# Changing a minibinder against a DUF6950 protein

The starting design is a 90-residue minibinder that lays its first and third helices against the target, a DUF6950 domain-containing protein from Enterobacteriaceae.

Target sequence: MLKTRLITDYINSLIGQEFVQGENDCNIIACKIIDILAGTDLYNSLYKKYSTKEEGLKICKELSGYTNILQPIKKHFKLVTDDLQDGDLLVTAHKLGNRKYYSVVPHYSGYGLVEEDGIWMTIPVSDIDYEQVYRFGGE

Starting design: MTDEELRDLFRQFIRAVFAAQRLISIALARRRRGEPTDGDDEIEERLASALEYAAKAEDLVDDEEDREFFRRFYEQFYRQYREVRRRRRR

The binder's helix 1 stretches from target M1 to target I119, with F10, I14, F18 and R22 facing the target along the way. Helix 3 adds salt bridges, aromatic packing and a hydrogen bond along the target helix that carries R5, D9 and N12.

Every structure here is modelled and every binding verdict predicted from it, with nothing measured. Each design is made from, and compared with, the best so far, called the incumbent.

## Design 1

True or false: the R15G/R22F variant is predicted to bind less tightly than the starting design? True, far less tightly. Glycine gives up R15's hydrogen bond to the backbone of target S109. F22 keeps the arginine's contacts with target T122 and P124 and adds Y111 and I123, while binder I14 slips off target S109. The extra aromatic packing apparently fails to cover the losses.

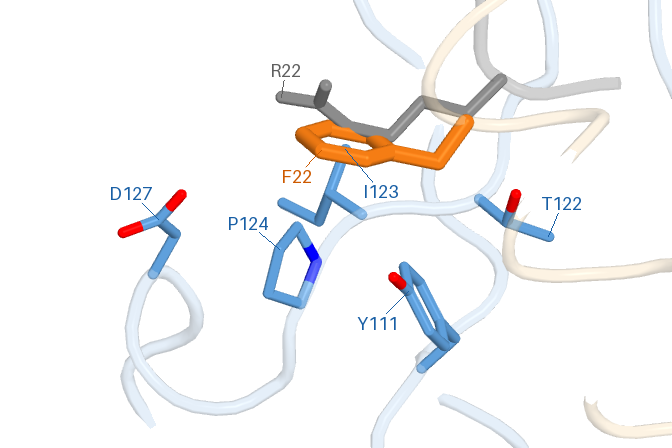
R22F beside target Y111, T122, I123 and P124, with the old side chain gray, the new one orange and target residues blue. The close-ups each come from a single predicted structure, whose polar contacts are dashed; the text counts only contacts that most of the models share.

## Design 2

Would the binder bind better or worse after R22Y/R32H? Far worse, by prediction. Tyrosine spreads over the same target patch as phenylalanine, while the shorter H32 no longer reaches target I119. Binder Q21 also loses its hydrogen bond to target N12. Each change removes a positive charge, and either could be responsible.

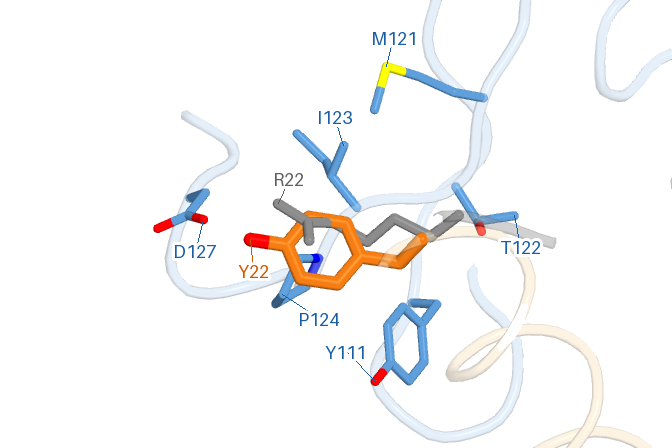
R22Y with target Y111, T122, I123 and P124.

## Design 3

Weaker or stronger: the binder with F10P/R15Q? Much weaker, the prediction says. Binder F10 normally rests against target M1, T4 and R5, and R15 bonds to the backbone of target S109. The variant cannot be placed reliably, but proline plausibly does double damage by removing the ring and disrupting helix 1.

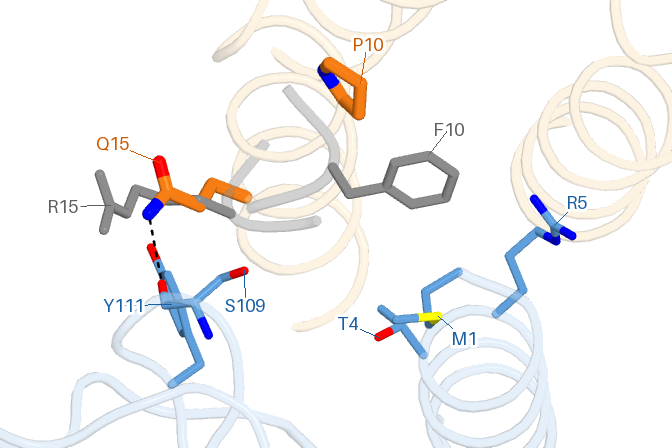
F10P and R15Q near target M1, T4, R5 and S109.

## Design 4

True or false: the I14H/R32I variant is expected to bind less tightly than the incumbent? True, by a wide margin. In the incumbent, I14 fits among target T8, Y108 and S109, and R32 lies against target I119. A polar ring may suit the first site poorly and isoleucine may fall short of the second, though no dependable model of the complex confirms this.

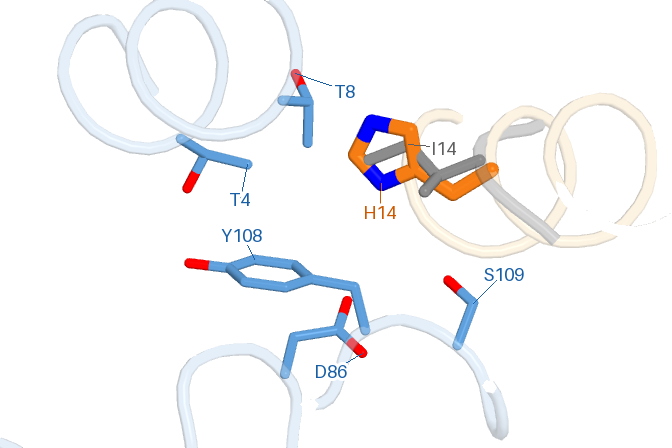
I14H among target T8, Y108 and S109.

## Design 5

Would the binder bind better or worse after A19D/F73Q? Much worse, as computed. Binder A19 only grazes target Y111, whereas F73 leans on target N12. The variant's position is uncertain, so a charge at the interface edge and a missing aromatic surface both remain possible causes.

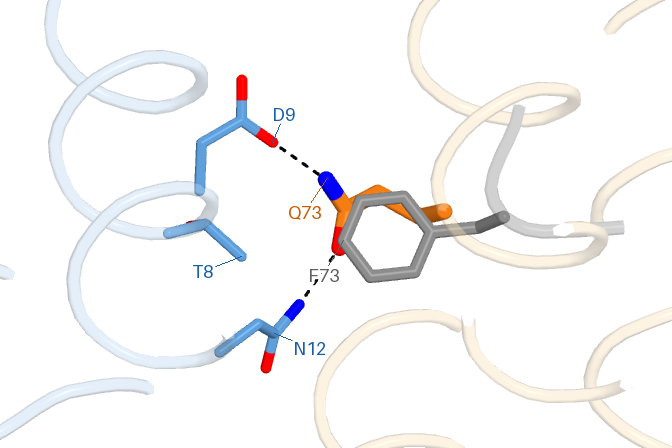
F73Q facing target T8, D9 and N12.

## Design 6

Weaker or stronger: the binder with R32H/D63Q? Weaker, according to the model. H32 again lets go of target I119. In the binder's loop, Q63 loses the aspartate's faint contact with target R5, and binder E65's salt bridge to that arginine disappears too. Losses at both ends of the interface seem to outweigh a little new packing in the middle.

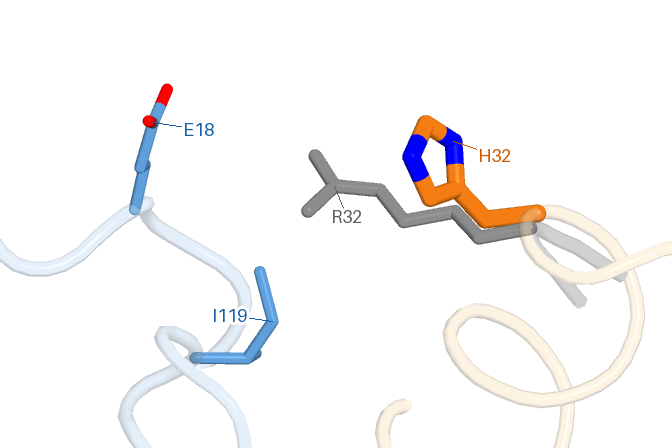
R32H near target E18 and I119.

## Design 7

True or false: the I14S/V17I variant has lower predicted affinity than the incumbent? True, much lower. Serine leaves target Y108 and only brushes T8 and S109, while binder position 17 stays on the fringe of target N12 with either side chain. Lost nonpolar bulk at 14 is the likelier explanation.

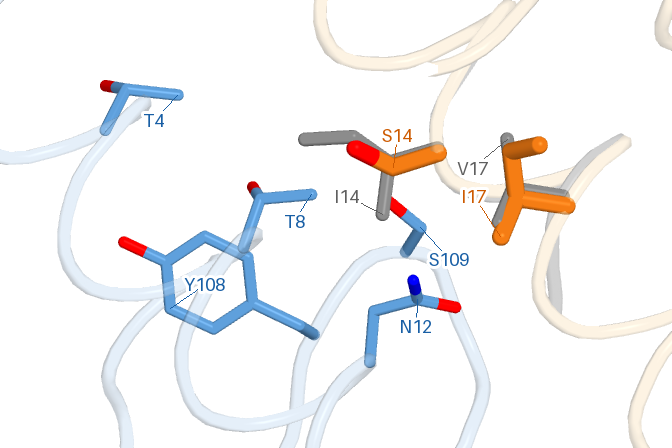
I14S and V17I with target T8, N12, Y108 and S109.

## Design 8

Would the binder bind better or worse after D66L/Q76Y? The prediction is far worse. Leucine cannot reproduce D66's salt bridge with target R5, and tyrosine is a bulky substitute for Q76, which hydrogen-bonds to target N12. Both polar links of helix 3 are probably compromised, although the new contacts cannot be read with confidence.

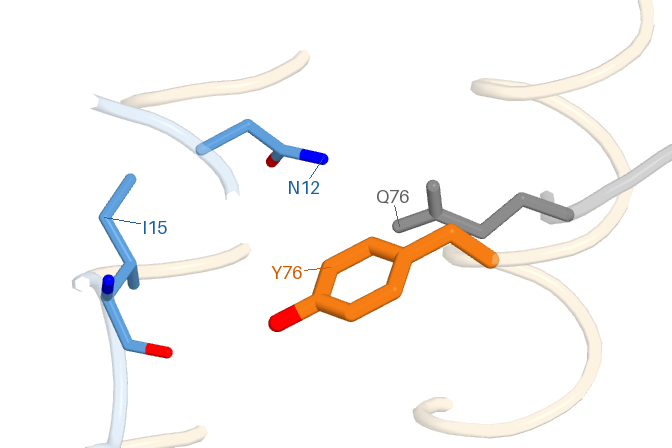
Q76Y beside target N12 and I15.

## Design 9

Weaker or stronger: the binder with R15G/S25T? Stronger, by prediction, and it becomes the incumbent. G15 forfeits the hydrogen bond to target S109, and T25 sits against target M121 just as serine does. Threonine's extra methyl group may fit the methionine more snugly, but the contacts alone do not explain the gain. Since R15G is tolerated here, suspicion in design 1 shifts to R22F.

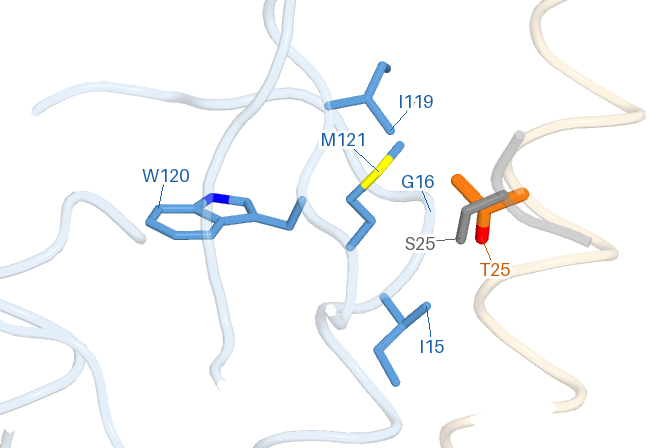
S25T with target M121 and nearby I15, I119 and W120.

## Design 10

True or false: the Q21A/R22F variant is predicted to bind less tightly than the new incumbent? True, and the drop is large. Binder Q21 hydrogen-bonds to target N12 and touches I15, while R22 bonds to the backbone of target T122 and lies along P124. The variant finds no convincing placement, perhaps because neither new side chain can form a hydrogen bond.

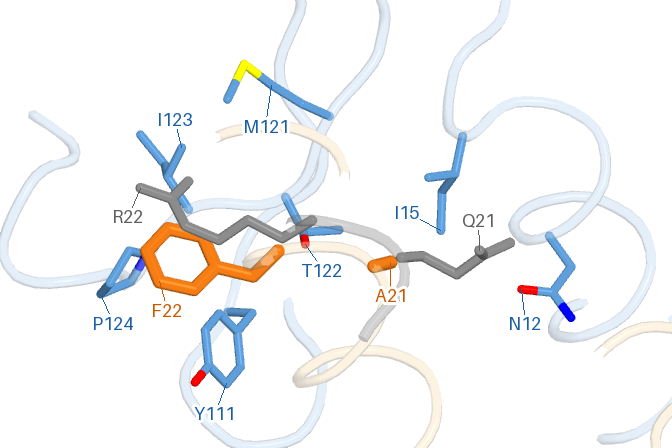
Q21A and R22F with target N12, I15, T122 and P124.

## Design 11

Would the binder bind better or worse after I14V/R22F? Far worse, in the model. The smaller V14 loses target Y108 and scarcely meets T8 and S109. F22 again widens its packing to target Y111 and I123, but lacks the arginine's hydrogen bond to the T122 backbone. Looser packing at 14, the missing bond or both could be to blame.

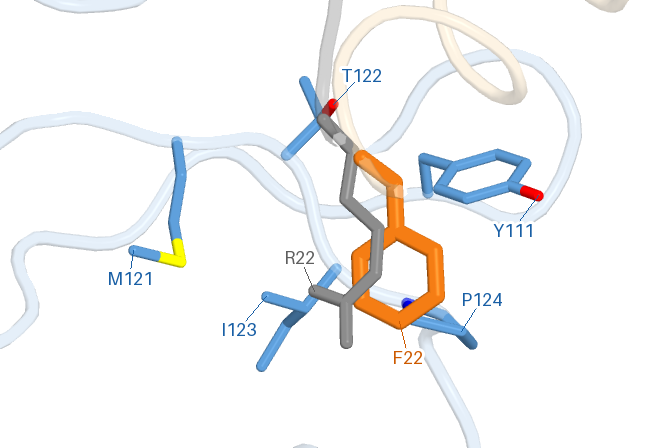
R22F against target Y111, T122, I123 and P124.

## Design 12

Weaker or stronger: the binder with I14A/D66K? It is expected to be much weaker. Alanine offers little to fill I14's place by target T8 and Y108, and lysine puts a positive charge where D66 pairs with target R5. A gap and charge repulsion are reasonable guesses, since the binding arrangement is unresolved.

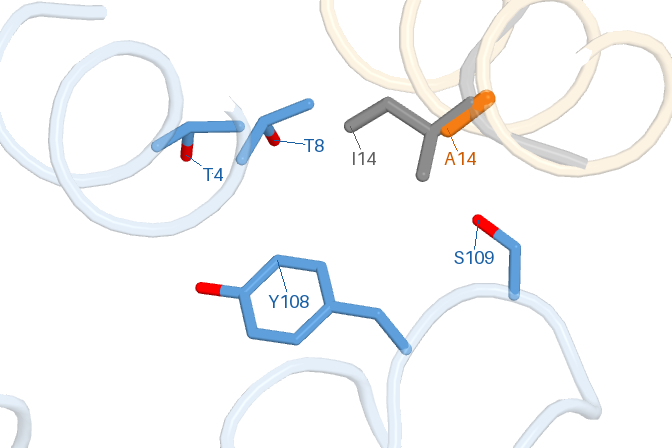
I14A near target T8, Y108 and S109, with the variant laid onto the incumbent's pose.

## Design 13

True or false: the I14Q/F69A variant is computed to bind less tightly than the incumbent? True, far less. Binder I14 and F69 approach target T8 from different helices, with F69 also covering target R5. Making one polar and trimming the other probably strips away this shared packing, though the model settles on no clear complex.

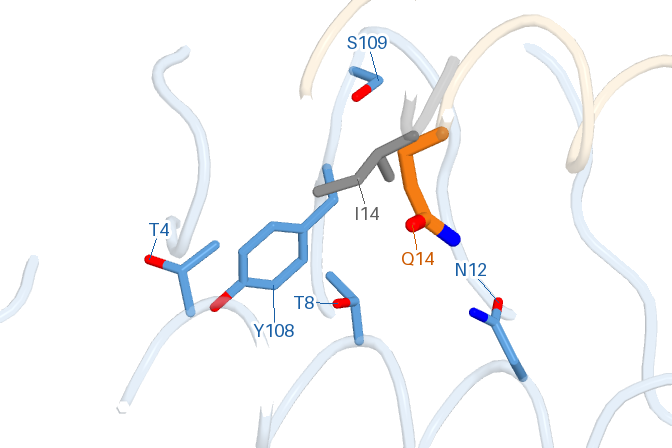
I14Q among target T8, Y108 and S109.

## Design 14

Would the binder bind better or worse after R11N/R22S? Much worse, going by the prediction. N11 retains the backbone hydrogen bond to target S109, and S22 still bonds to the backbone of target T122. What vanishes is the arginines' packing against target S109, T122 and P124, along with binder R7's contact with target M1. Hydrogen bonds alone seem insufficient without the long side chains.

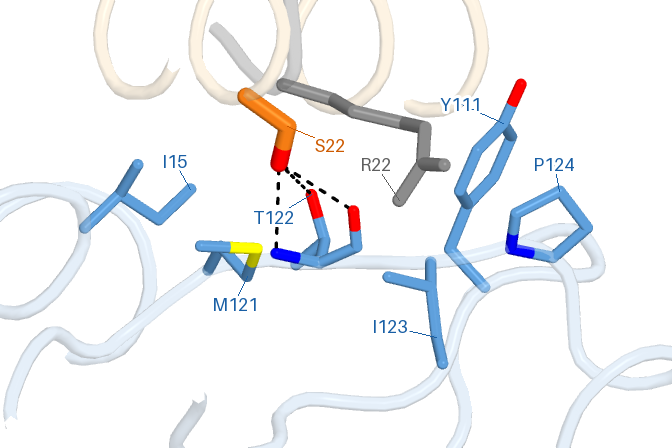
R22S beside target Y111, T122 and P124.

## Design 15

Weaker or stronger: the binder with F18H/F69R? Far weaker, as modelled. Binder F18 nestles among target I11, I15, Y108, Y111 and T122, a largely nonpolar site likely to suit histidine less well. R69 would bring a positive charge next to target R5. With no trustworthy placement, the two effects cannot be separated.

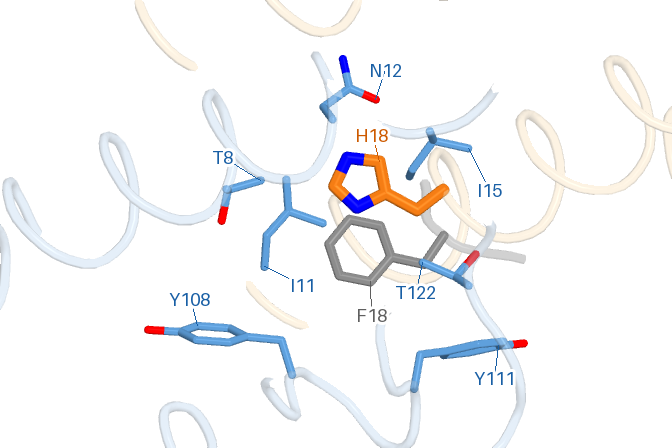
F18H among target I11, I15, Y108, Y111 and T122, with the variant overlaid on the incumbent's pose.

## Design 16

True or false: the R7K/E65D variant is expected to bind less tightly than the incumbent? False; predicted binding is roughly equal, and the incumbent stays. Lysine takes over R7's contact with target M1. The shorter D65 loses the salt bridge to target R5, which suggests that this bridge is dispensable, perhaps because binder D66 still supplies one.

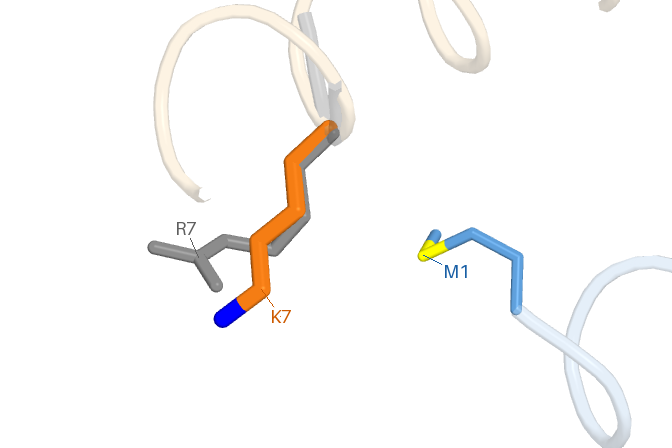
R7K next to target M1.

## Design 17

Would the binder bind better or worse after R11Q/T25Y? Far worse, the computation indicates. Q11 keeps the backbone hydrogen bond to target S109 but shifts its packing to D86. Y25 reaches target I119 as well as M121, and binder R22 gains a salt bridge with target E116, while binder R7 leaves target M1. This mix of gains and losses does not account for so large a fall.

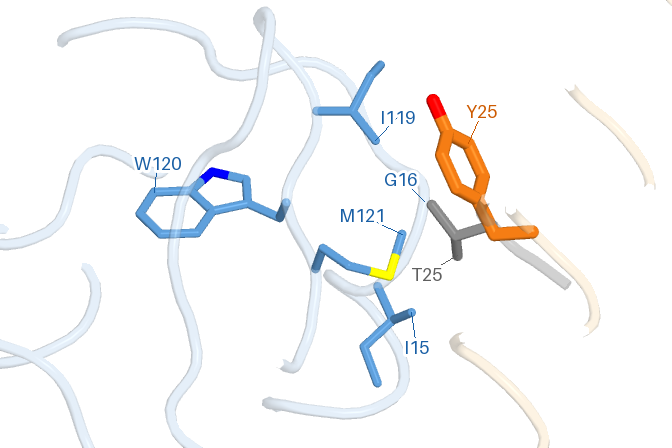
T25Y with target I119, W120 and M121.

## Design 18

Weaker or stronger: the binder with A29L/E65G? Stronger in prediction, so both changes are carried forward. Leucine reaches target I119, a nonpolar partner that alanine misses. G65 drops the salt bridge to target R5, but binder D63 forms one instead. Binder R32 and R33 also pair with target E18 and D117, respectively. Added packing and charge pairing plausibly both help, though neither change is tested alone.

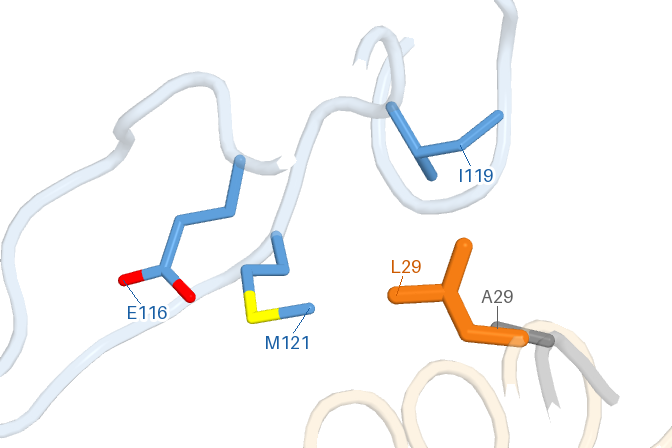
A29L near target E116, I119 and M121.

## Design 19

True or false: the I14V/D40E variant is predicted to bind less tightly than the incumbent? False; it should be similar, and neither change is kept. V14 holds on to target T8 but loses Y108, while position 40, in binder helix 2, makes no lasting contact either way. Valine's acceptability here points toward R22F as the main problem in design 11, although the backgrounds differ.

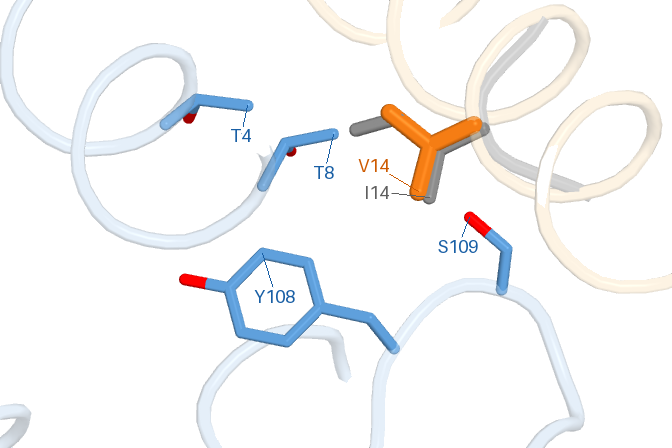
I14V beside target T8, Y108 and S109.

## What does this target want from a binder?

The best design overall is design 18, which carries R15G/S25T/A29L/E65G and is predicted to bind more tightly than the start, with a confidently modelled interface.

Final sequence: MTDEELRDLFRQFIGAVFAAQRLITIALLRRRRGEPTDGDDEIEERLASALEYAAKAEDLVDDEGDREFFRRFYEQFYRQYREVRRRRRR

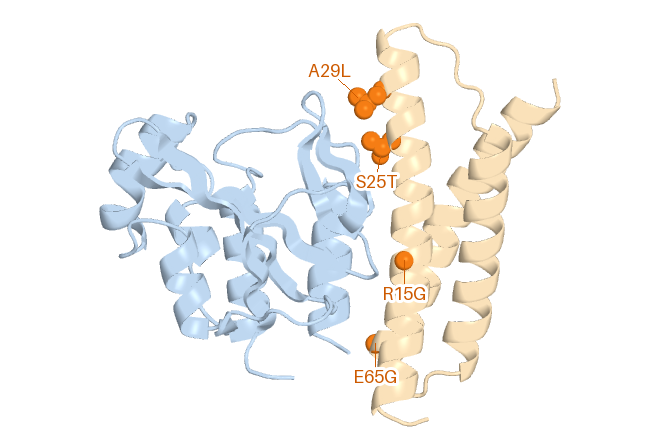
The final complex, with the target pale blue, the binder pale orange and the side chains changed from the start as orange spheres.

The predictions favor keeping a nonpolar stripe on binder helix 1: F10 against target M1 and R5, a branched aliphatic residue at 14 against target T8, and F18 among target I11, I15 and Y111. Further along, they favor Q21 bonding to target N12 and an arginine at 22, which both packs and hydrogen-bonds at target T122. Both improved designs add modest nonpolar bulk facing the target's I119 and M121 strand, through T25 and L29, each alongside a glycine substitution elsewhere.

On helix 3 and the preceding loop, the favored pattern is acidic D63 and D66 around target R5, basic R72 opposite target D9, aromatic F69 and F73 over the target helix, and Q76 bonding to target N12. Binder R15 and E65 appear expendable, and lysine can serve at 7.

The predictions argue against proline at binder position 10, small or polar residues at 14, aromatic residues or serine at 22, and removing F18, R32, D66 or F69. These warnings all come from paired changes, so they are firmest where the pattern repeats, at 14 and 22.